# Shaping a nanobody against a Rop-like protein

The target is a Rop-like protein from Pseudomonadota, or possibly one domain of it.

Target sequence: MTDEELKKLEKEVKKAKRLAGEAAMELHDLIEDRLPDAYGELMAVAQNTYEACKVWDEANQKFLAASAATA

Starting nanobody sequence: EVQLVESGGGVVQPGRSLRLSCAASGYRISHSVMHWVRQAPGKGLEWIGNIEEGGTTNYNPSLKSLVTISRDDSTNTLYLQMNSLRAEDTAIYYCARENYYDDDLAYWGKGTLVTVSS

The predicted pose of the binder on its target:
């Protein structure tokens, strides 16, 4: 794996972590400020947060594997 | 929907003081670390400072004596007090909400322009 390819994988991990953080902020705001009235949004917001975290986890595992192979 | 709206910018003379406001909606402002950042014409972003959830403030060392950040939780509003304004303080001033999982800024206001000119 070239240095440029490894750097691209690292960039994907950082992007996914940022997006997971943003999704978590939306879930937090729903819980703290809008429930119980907005409970109809809960399943969708929680699912989006789960998926964003899963994307981060997948990108992170790919980067760690690539880093170990080039070490 | 999270929104941040800055206000209080305008043209001011050198040596004067100015207070900027950032009205937050869609969340309680005390639930996040909030930042002030500025961008002078043709320059990069410059961090001014922040206020943490518990009220602790941190400042860019080069600006520390000139600025004060405060927050009013009852009005959900962030403030930036700037004193002894100089021509180099001319910039667009943004408030921003810090992301949960990294130190990047997730939500930004539209900015308010401050022009220091005689």
């Amino acid at each position: 794996m070239t240095d440029e390819e490894l750097k691209k994988l690292e960039k994907e991990v950082k992007k996914a972590k940022r997006l997971a953080g943003e999704a978590a902020m939306e879930l937090h705001d729903l819980i703290e400020d809008r429930l119980p009235d907005a409970y109809g949004e809960l399943m969708a917001v929680a699912q989006n947060t789960y998926e964003a975290c899963k994307v981060w986890d997948e990108a992170n595992q790919k980067f760690l594997a690539a880093s170990a192979a080039t070490a | 929907e999270v929104q941040l709206v800055e206000s209080g910018g305008g043209v001011v003379q050198p040596g004067r003081s100015l207070r900027l406001s950032c009205a937050a909606s869609g969340y309680r402002i005390s639930h996040s670390v909030m930042h002030w950042v500025r961008q002078a014409p043709g320059k990069g972003l410059e961090w001014i400072g922040n206020i943490e959830e518990g009220g602790t403030t941190n400042y860019n060392p080069s600006l520390k004596s000139l600025v004060t950040i405060s927050r009013d939780d009852s009005t959900n509003t962030l403030y930036l007090q700037m004193n002894s304004l100089r021509a180099e303080d001319t910039a667009i001033y943004y408030c921003a909400r810090e992301n949960y999982y990294d130190d990047d800024l997730a939500y930004w206001g539209k900015g308010t322009l401050v022009t220091v000119s005689s």

The target site is helical, running from basic Lys17 and Arg18, across a largely nonpolar patch (Ala20, Gly21, Ala24, Met25), to His28 and acidic Asp29, Glu32 and Asp33. The nanobody meets it with loops CDR1 and CDR3.

All structures and effects on binding here are computed predictions, not measurements. Each round compares binder replacements with the baseline, the best design so far. Numbering is sequential along each chain, not by an antibody scheme.

## Round 1: p.His31Ser and p.Tyr101Phe

Problem: CDR1's His31 rests against target His28 and Glu32, while CDR3's Tyr101 covers target Lys17, Ala20, Gly21 and Ala24. Do these replacements weaken or strengthen the predicted grip?

Solution: They strengthen it, and both enter the baseline. Phe101 keeps the same partners, Ser31 only grazes its own, and binder Arg28 gains contact with target Glu32. Phenylalanine may suit the nonpolar patch, but neither replacement is isolated.

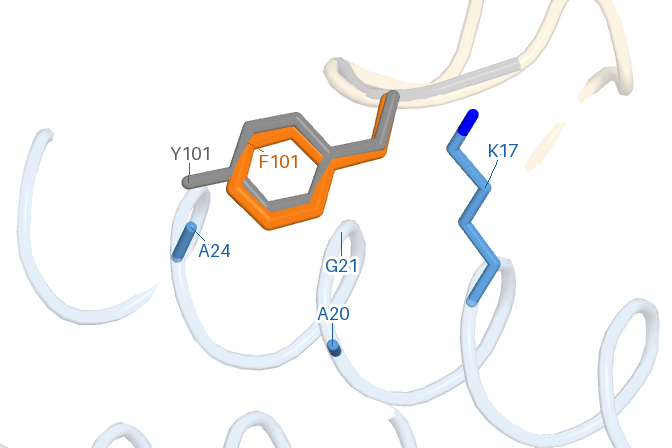
Replacement p.Tyr101Phe (old side chain gray, new orange) beside target Lys17, Ala20, Gly21 and Ala24 (blue). Each close-up shows one of several predicted models, with close polar atoms joined by dashes; the text goes by what most predictions agree on, which may be fewer bonds.

## Round 2: p.Ser31Met

Problem: Ser31 grazes target His28 and Glu32. Is methionine a help, a hindrance or neither for predicted binding?

Solution: A hindrance, so the baseline stays. Met31 leans on target His28, while binder Arg28 loses target Glu32, perhaps through crowding.

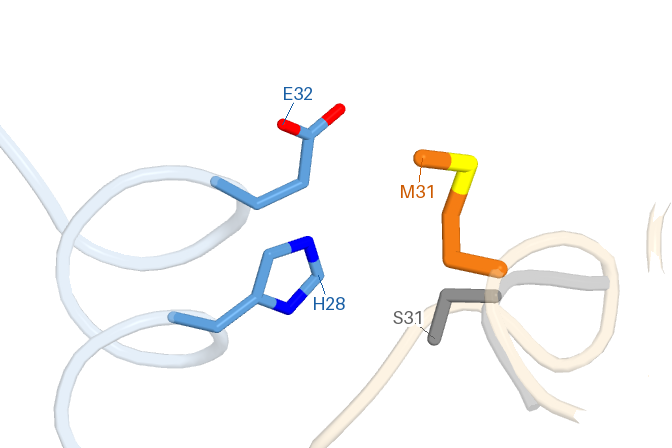
Replacement p.Ser31Met beside target His28 and Glu32.

## Round 3: p.Ser32Leu

Problem: CDR1's Ser32 brushes target Met25. Characterise leucine's effect on modelled binding.

Solution: Unfavourable, so serine stays. Leu32 presses against Met25, but the pose shifts, probably to accommodate its bulk. Binder Arg97 moves its salt bridge from target Asp29 to Glu22, and binder Asn99 loses its hydrogen bond to target Arg18's backbone.

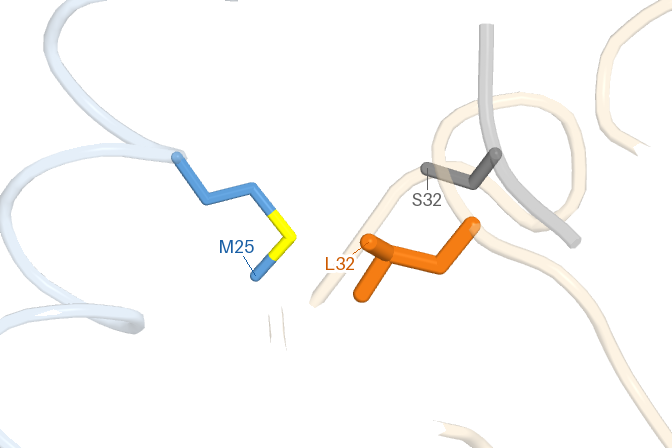
Replacement p.Ser32Leu beside target Met25.

## Round 4: p.Tyr27Asn and p.Ser31Ala

Problem: In CDR1, Tyr27 skims target Asp29 and Asp33, and Ser31 skims target His28 and Glu32. Does the predicted grip tighten or loosen?

Solution: It loosens greatly, and the baseline holds. No reliable pose emerges. The aromatic ring may support the loop, though alanine could also be responsible.

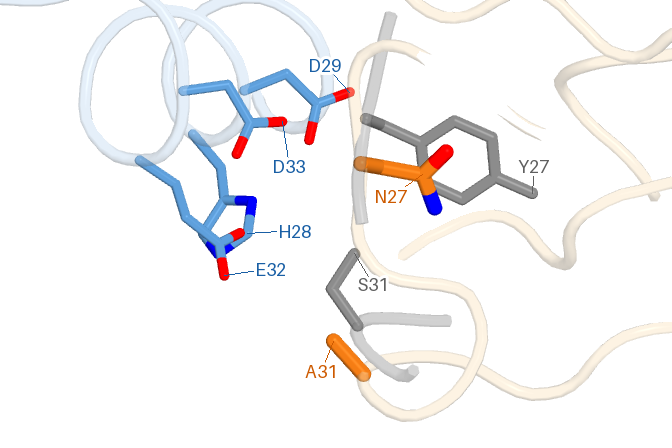
Replacements p.Tyr27Asn and p.Ser31Ala beside target His28, Asp29, Glu32 and Asp33.

## Round 5: p.Phe101Asp

Problem: Phe101 covers target Lys17, Ala20, Gly21 and Ala24. What is your verdict on aspartate for predicted binding: help, hindrance or neither?

Solution: A large hindrance, so phenylalanine stays. The binder cannot be placed with confidence. Burying a charge against this nonpolar surface is probably costly.

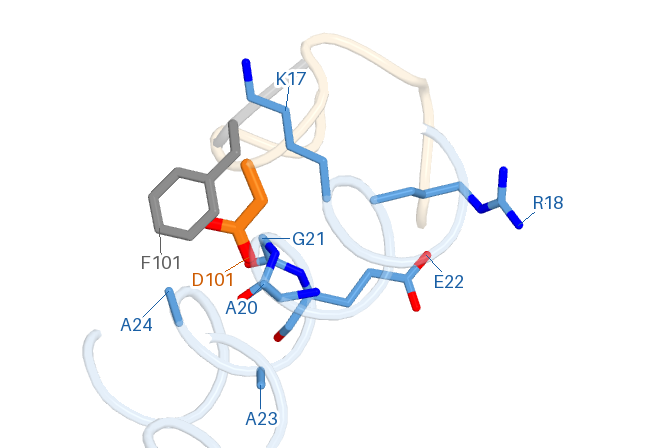
Replacement p.Phe101Asp, overlaid on the baseline pose, beside target Lys17, Ala20, Gly21 and Ala24.

## Round 6: p.Ile29Leu and p.Phe101Tyr

Problem: CDR1's Ile29 has no consistent target contact, and Phe101 covers the nonpolar patch. Characterise the pair's predicted effect.

Solution: Strongly unfavourable, and neither is kept. The pose is uncertain. Since the starting design docks with Tyr101, suspicion falls on Leu29 reshaping CDR1.

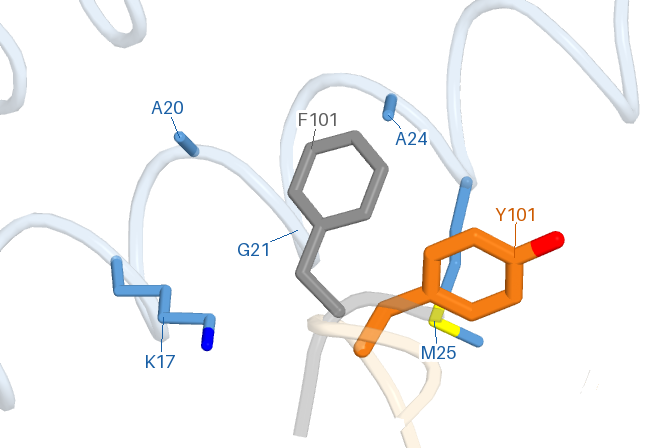
Replacement p.Phe101Tyr beside target Lys17, Ala20, Gly21 and Ala24.

## Round 7: p.Glu98Gln

Problem: CDR3's Glu98 just reaches target Met25. Does glutamine weaken or strengthen the modelled grip?

Solution: It strengthens it and joins the baseline. The contacts are unchanged and do not explain the gain, though removing a charge may help.

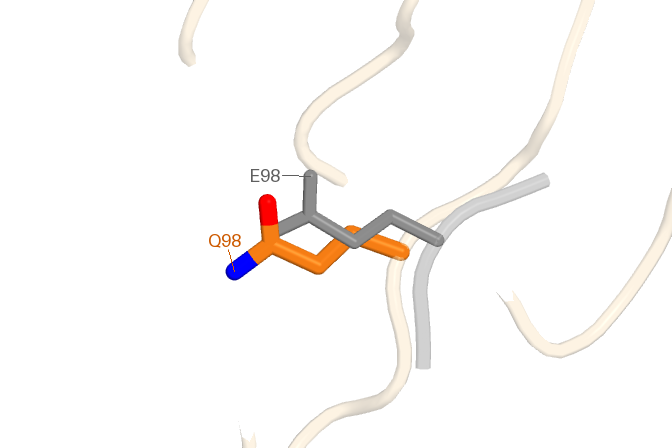
Replacement p.Glu98Gln, with no target residue near enough to draw.

## Round 8: p.Ser31Lys

Problem: Ser31 lightly touches target His28 and Glu32. Does lysine help or hinder predicted binding?

Solution: It hinders greatly, so serine stays. Lys31 meets His28 without forming a salt bridge to Glu32. Binder Arg28 gains a backbone hydrogen bond to target Asp33 but loses Glu32. As with methionine, length may be the trouble.

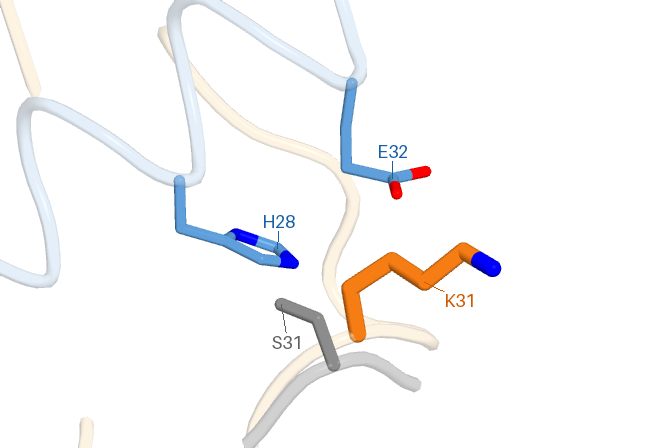
Replacement p.Ser31Lys beside target His28 and Glu32.

## Round 9: p.Asn99His and p.Phe101Trp

Problem: CDR3's Asn99 hydrogen-bonds to the target backbone at Arg18 and Glu22 and rests on Gly21. Phe101 covers the adjoining patch. Characterise the effect on computed binding.

Solution: Very unfavourable, so the baseline stands. Trp101 keeps its partners, while His99 keeps the Arg18 bond but loses the Glu22 bond. The larger side chains may fit poorly so near the helix.

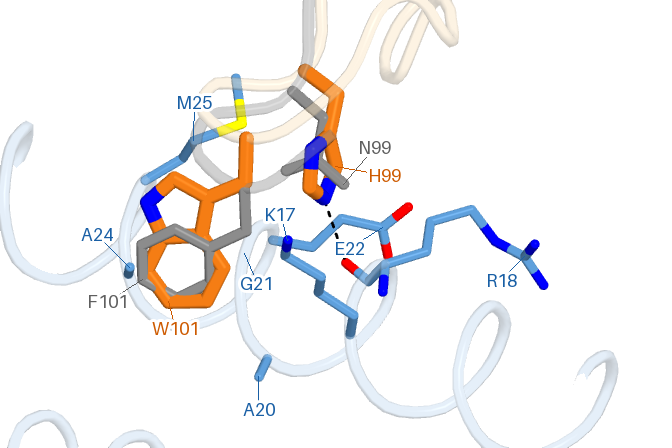
Replacements p.Asn99His and p.Phe101Trp beside target Lys17, Arg18, Gly21 and Glu22.

## Round 10: p.Phe101Leu and p.Asp102Glu

Problem: Phe101 reaches from target Lys17 to Ala24, and neighbouring Asp102 brushes target Lys14, Lys17 and Arg18. Is the grip predicted to weaken or strengthen?

Solution: It weakens sharply, and both are dropped. Glu102 settles against Lys17 and Arg18, but binder Leu101 and Tyr100 lose Ala24, and binder Asn99 loses its bond to target Glu22. Leucine may cover the patch less well than a ring.

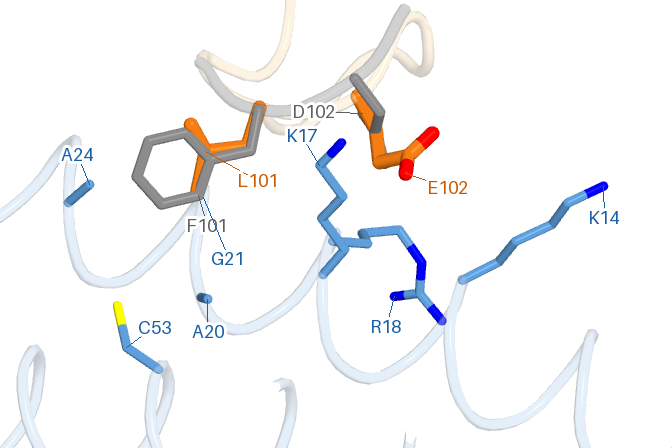
Replacements p.Phe101Leu and p.Asp102Glu beside target Lys14, Lys17, Arg18 and Ala24.

## Round 11: p.Gln98Met and p.Ala106Tyr

Problem: In CDR3, Gln98 grazes target Met25 and Ala106 sits against it. Is this pair a predicted help, hindrance or neither?

Solution: A major hindrance, leaving the baseline unchanged. No dependable pose results. Tyrosine may be too large here, though methionine's share is unknown.

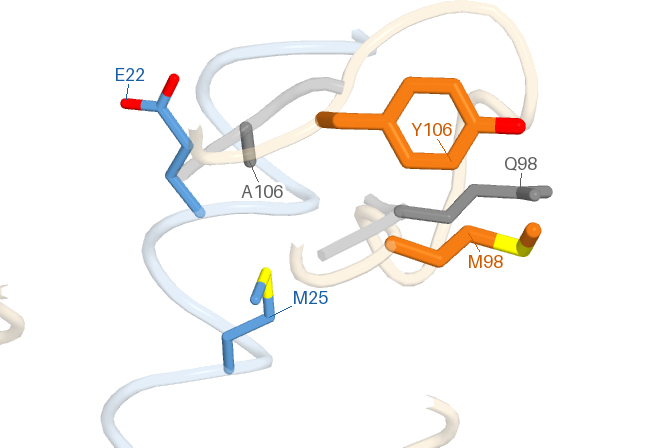
Replacements p.Gln98Met and p.Ala106Tyr beside target Glu22 and Met25.

## Round 12: p.Asp102Thr and p.Asp104Trp

Problem: In CDR3, Asp102 skims target Lys14, Lys17 and Arg18, and Asp104 skims Arg18. Characterise the effect on predicted binding.

Solution: Favourable, and both enter the baseline. Thr102 lies against Lys17 and Arg18, and Trp104 against Arg18. Binder Asn99 gains packing with Arg18 but loses its bond to target Glu22. The long basic side chains may reward close packing more than loosely placed opposite charges.

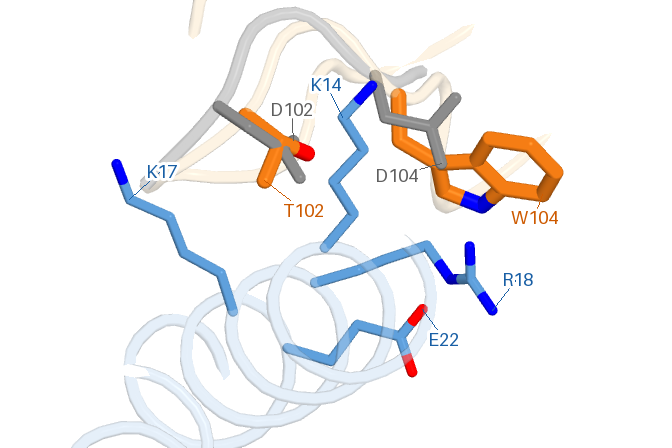
Replacements p.Asp102Thr and p.Asp104Trp beside target Lys14, Lys17 and Arg18.

## Round 13: p.Gln98Ile and p.Tyr100Phe

Problem: Gln98 brushes target Met25. CDR3's Tyr100 lies across target Ala24, Met25 and His28, hydrogen-bonding to the histidine. Does the computed grip weaken or strengthen?

Solution: It weakens greatly, so the baseline holds. The packing survives, but Phe100 lacks the hydroxyl for that hydrogen bond. This is a plausible cause, although Ile98 may contribute.

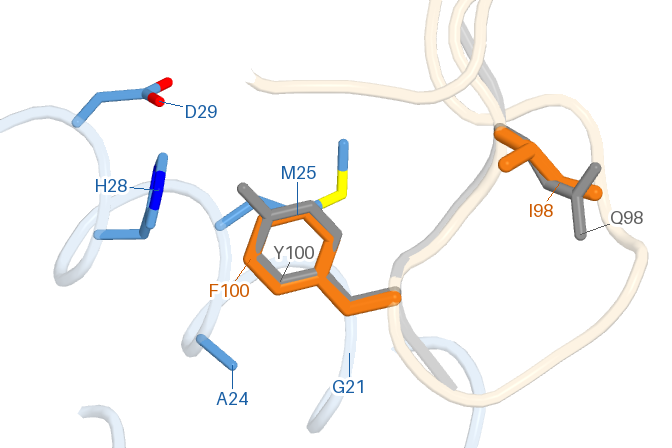
Replacements p.Gln98Ile and p.Tyr100Phe beside target Ala24, Met25 and His28.

## Round 14: p.Asn99Trp

Problem: Asn99 nestles against target Arg18 and Gly21, bonding to Arg18's backbone. Is tryptophan expected to help or hinder binding?

Solution: It hinders severely, so asparagine stays. No convincing pose appears, probably because the bulky ring cannot reproduce that close polar fit.

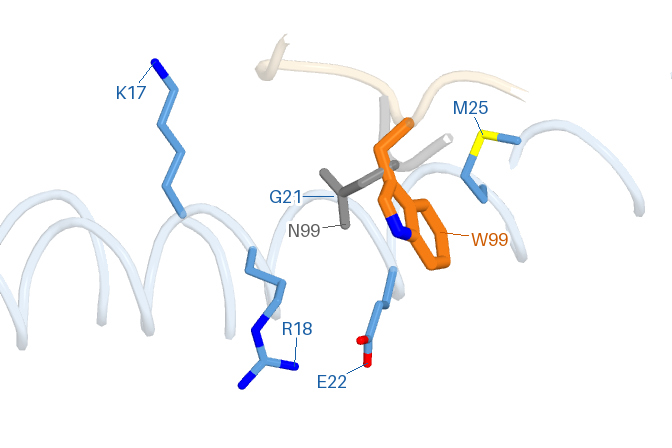
Replacement p.Asn99Trp beside target Arg18, Gly21 and Glu22.

## Round 15: p.Gly26Ser and p.Tyr27Phe

Problem: CDR1's Gly26 grazes target Asp29 and Asp33. Tyr27 now rests on Asp29 and bonds through its backbone to Asp33. Characterise the predicted effect.

Solution: Neutral: binding is about the same, and the baseline stays. Both new residues only brush these aspartates, suggesting that the hydroxyl matters little here.

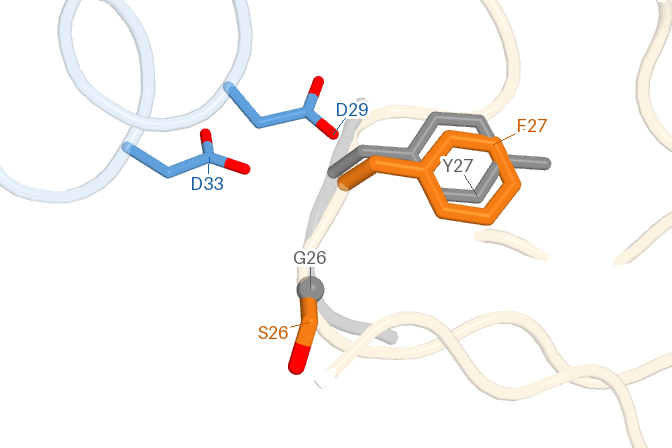
Replacements p.Gly26Ser and p.Tyr27Phe beside target Asp29 and Asp33.

## Round 16: p.Asn99His and p.Phe101Val

Problem: Asn99 bonds to target Arg18's backbone, and Phe101 covers the nonpolar patch. Does this pair weaken or strengthen the modelled grip?

Solution: It weakens it greatly, and neither is kept. The pose is unresolved. Both variants carrying His99 fare badly, and valine may also be too short for the patch.

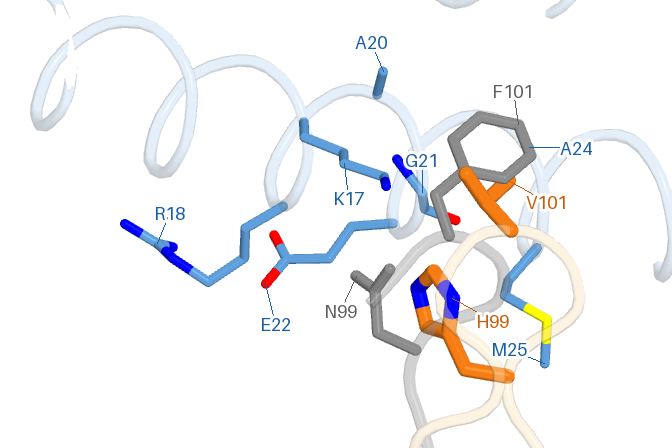
Replacements p.Asn99His and p.Phe101Val beside target Arg18, Ala20, Gly21 and Ala24.

## Round 17: p.Asn99Asp and p.Thr102Asp

Problem: Asn99 bonds to target Arg18's backbone, and Thr102 contacts target Lys17 and Arg18. Are the aspartates a help, a hindrance or neither for predicted binding?

Solution: A large hindrance, so the baseline stands. No trustworthy pose is found. Earlier baselines tolerate Asp102, which points to Asp99, whose side chain cannot donate a hydrogen bond.

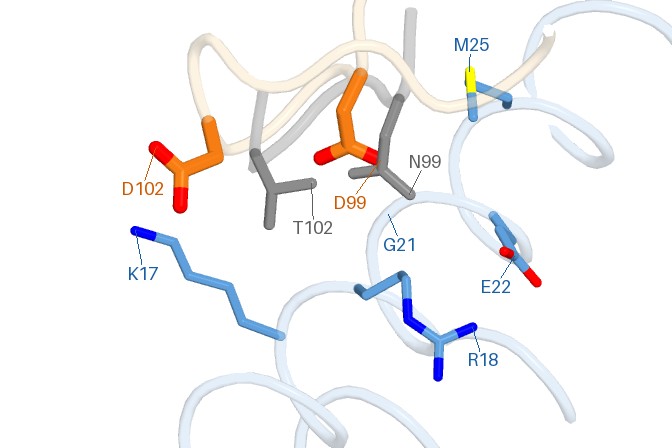
Replacements p.Asn99Asp and p.Thr102Asp beside target Lys17, Arg18 and Gly21.

## What this target wants

The best design carries p.His31Ser, p.Glu98Gln, p.Tyr101Phe, p.Asp102Thr and p.Asp104Trp. Its interface is confidently modelled, and its predicted binding ranks far above the start's.

Final sequence: EVQLVESGGGVVQPGRSLRLSCAASGYRISSSVMHWVRQAPGKGLEWIGNIEEGGTTNYNPSLKSLVTISRDDSTNTLYLQMNSLRAEDTAIYYCARQNYFTDWLAYWGKGTLVTVSS

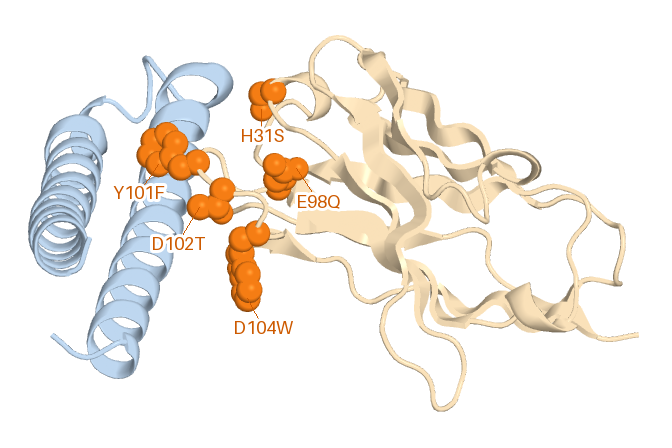
The whole final complex, with the target pale blue, the binder pale orange and side chains differing from the start as orange spheres.

The predictions favour an interface carried mainly by CDR3: a compact hydrogen-bond donor at 99 for the target backbone, tyrosine at 100 for target His28, and a phenyl ring at 101 over the nonpolar patch. Binder Thr102 and Trp104, tested together, suit target Lys17 and Arg18, and glutamine outranks glutamate at 98. Binder Arg97, Ala106 and Tyr107 gather around target Met25, with Arg97 also pairing with target Asp29.

In CDR1, where Tyr27 and Arg28 meet the target's acidic end, the predictions favour serines at 31 and 32 and, less certainly, a ring at 27 and isoleucine at 29. They disfavour bulk at 31, 32, 99 and possibly 106, and negative charge at 101 and probably 99.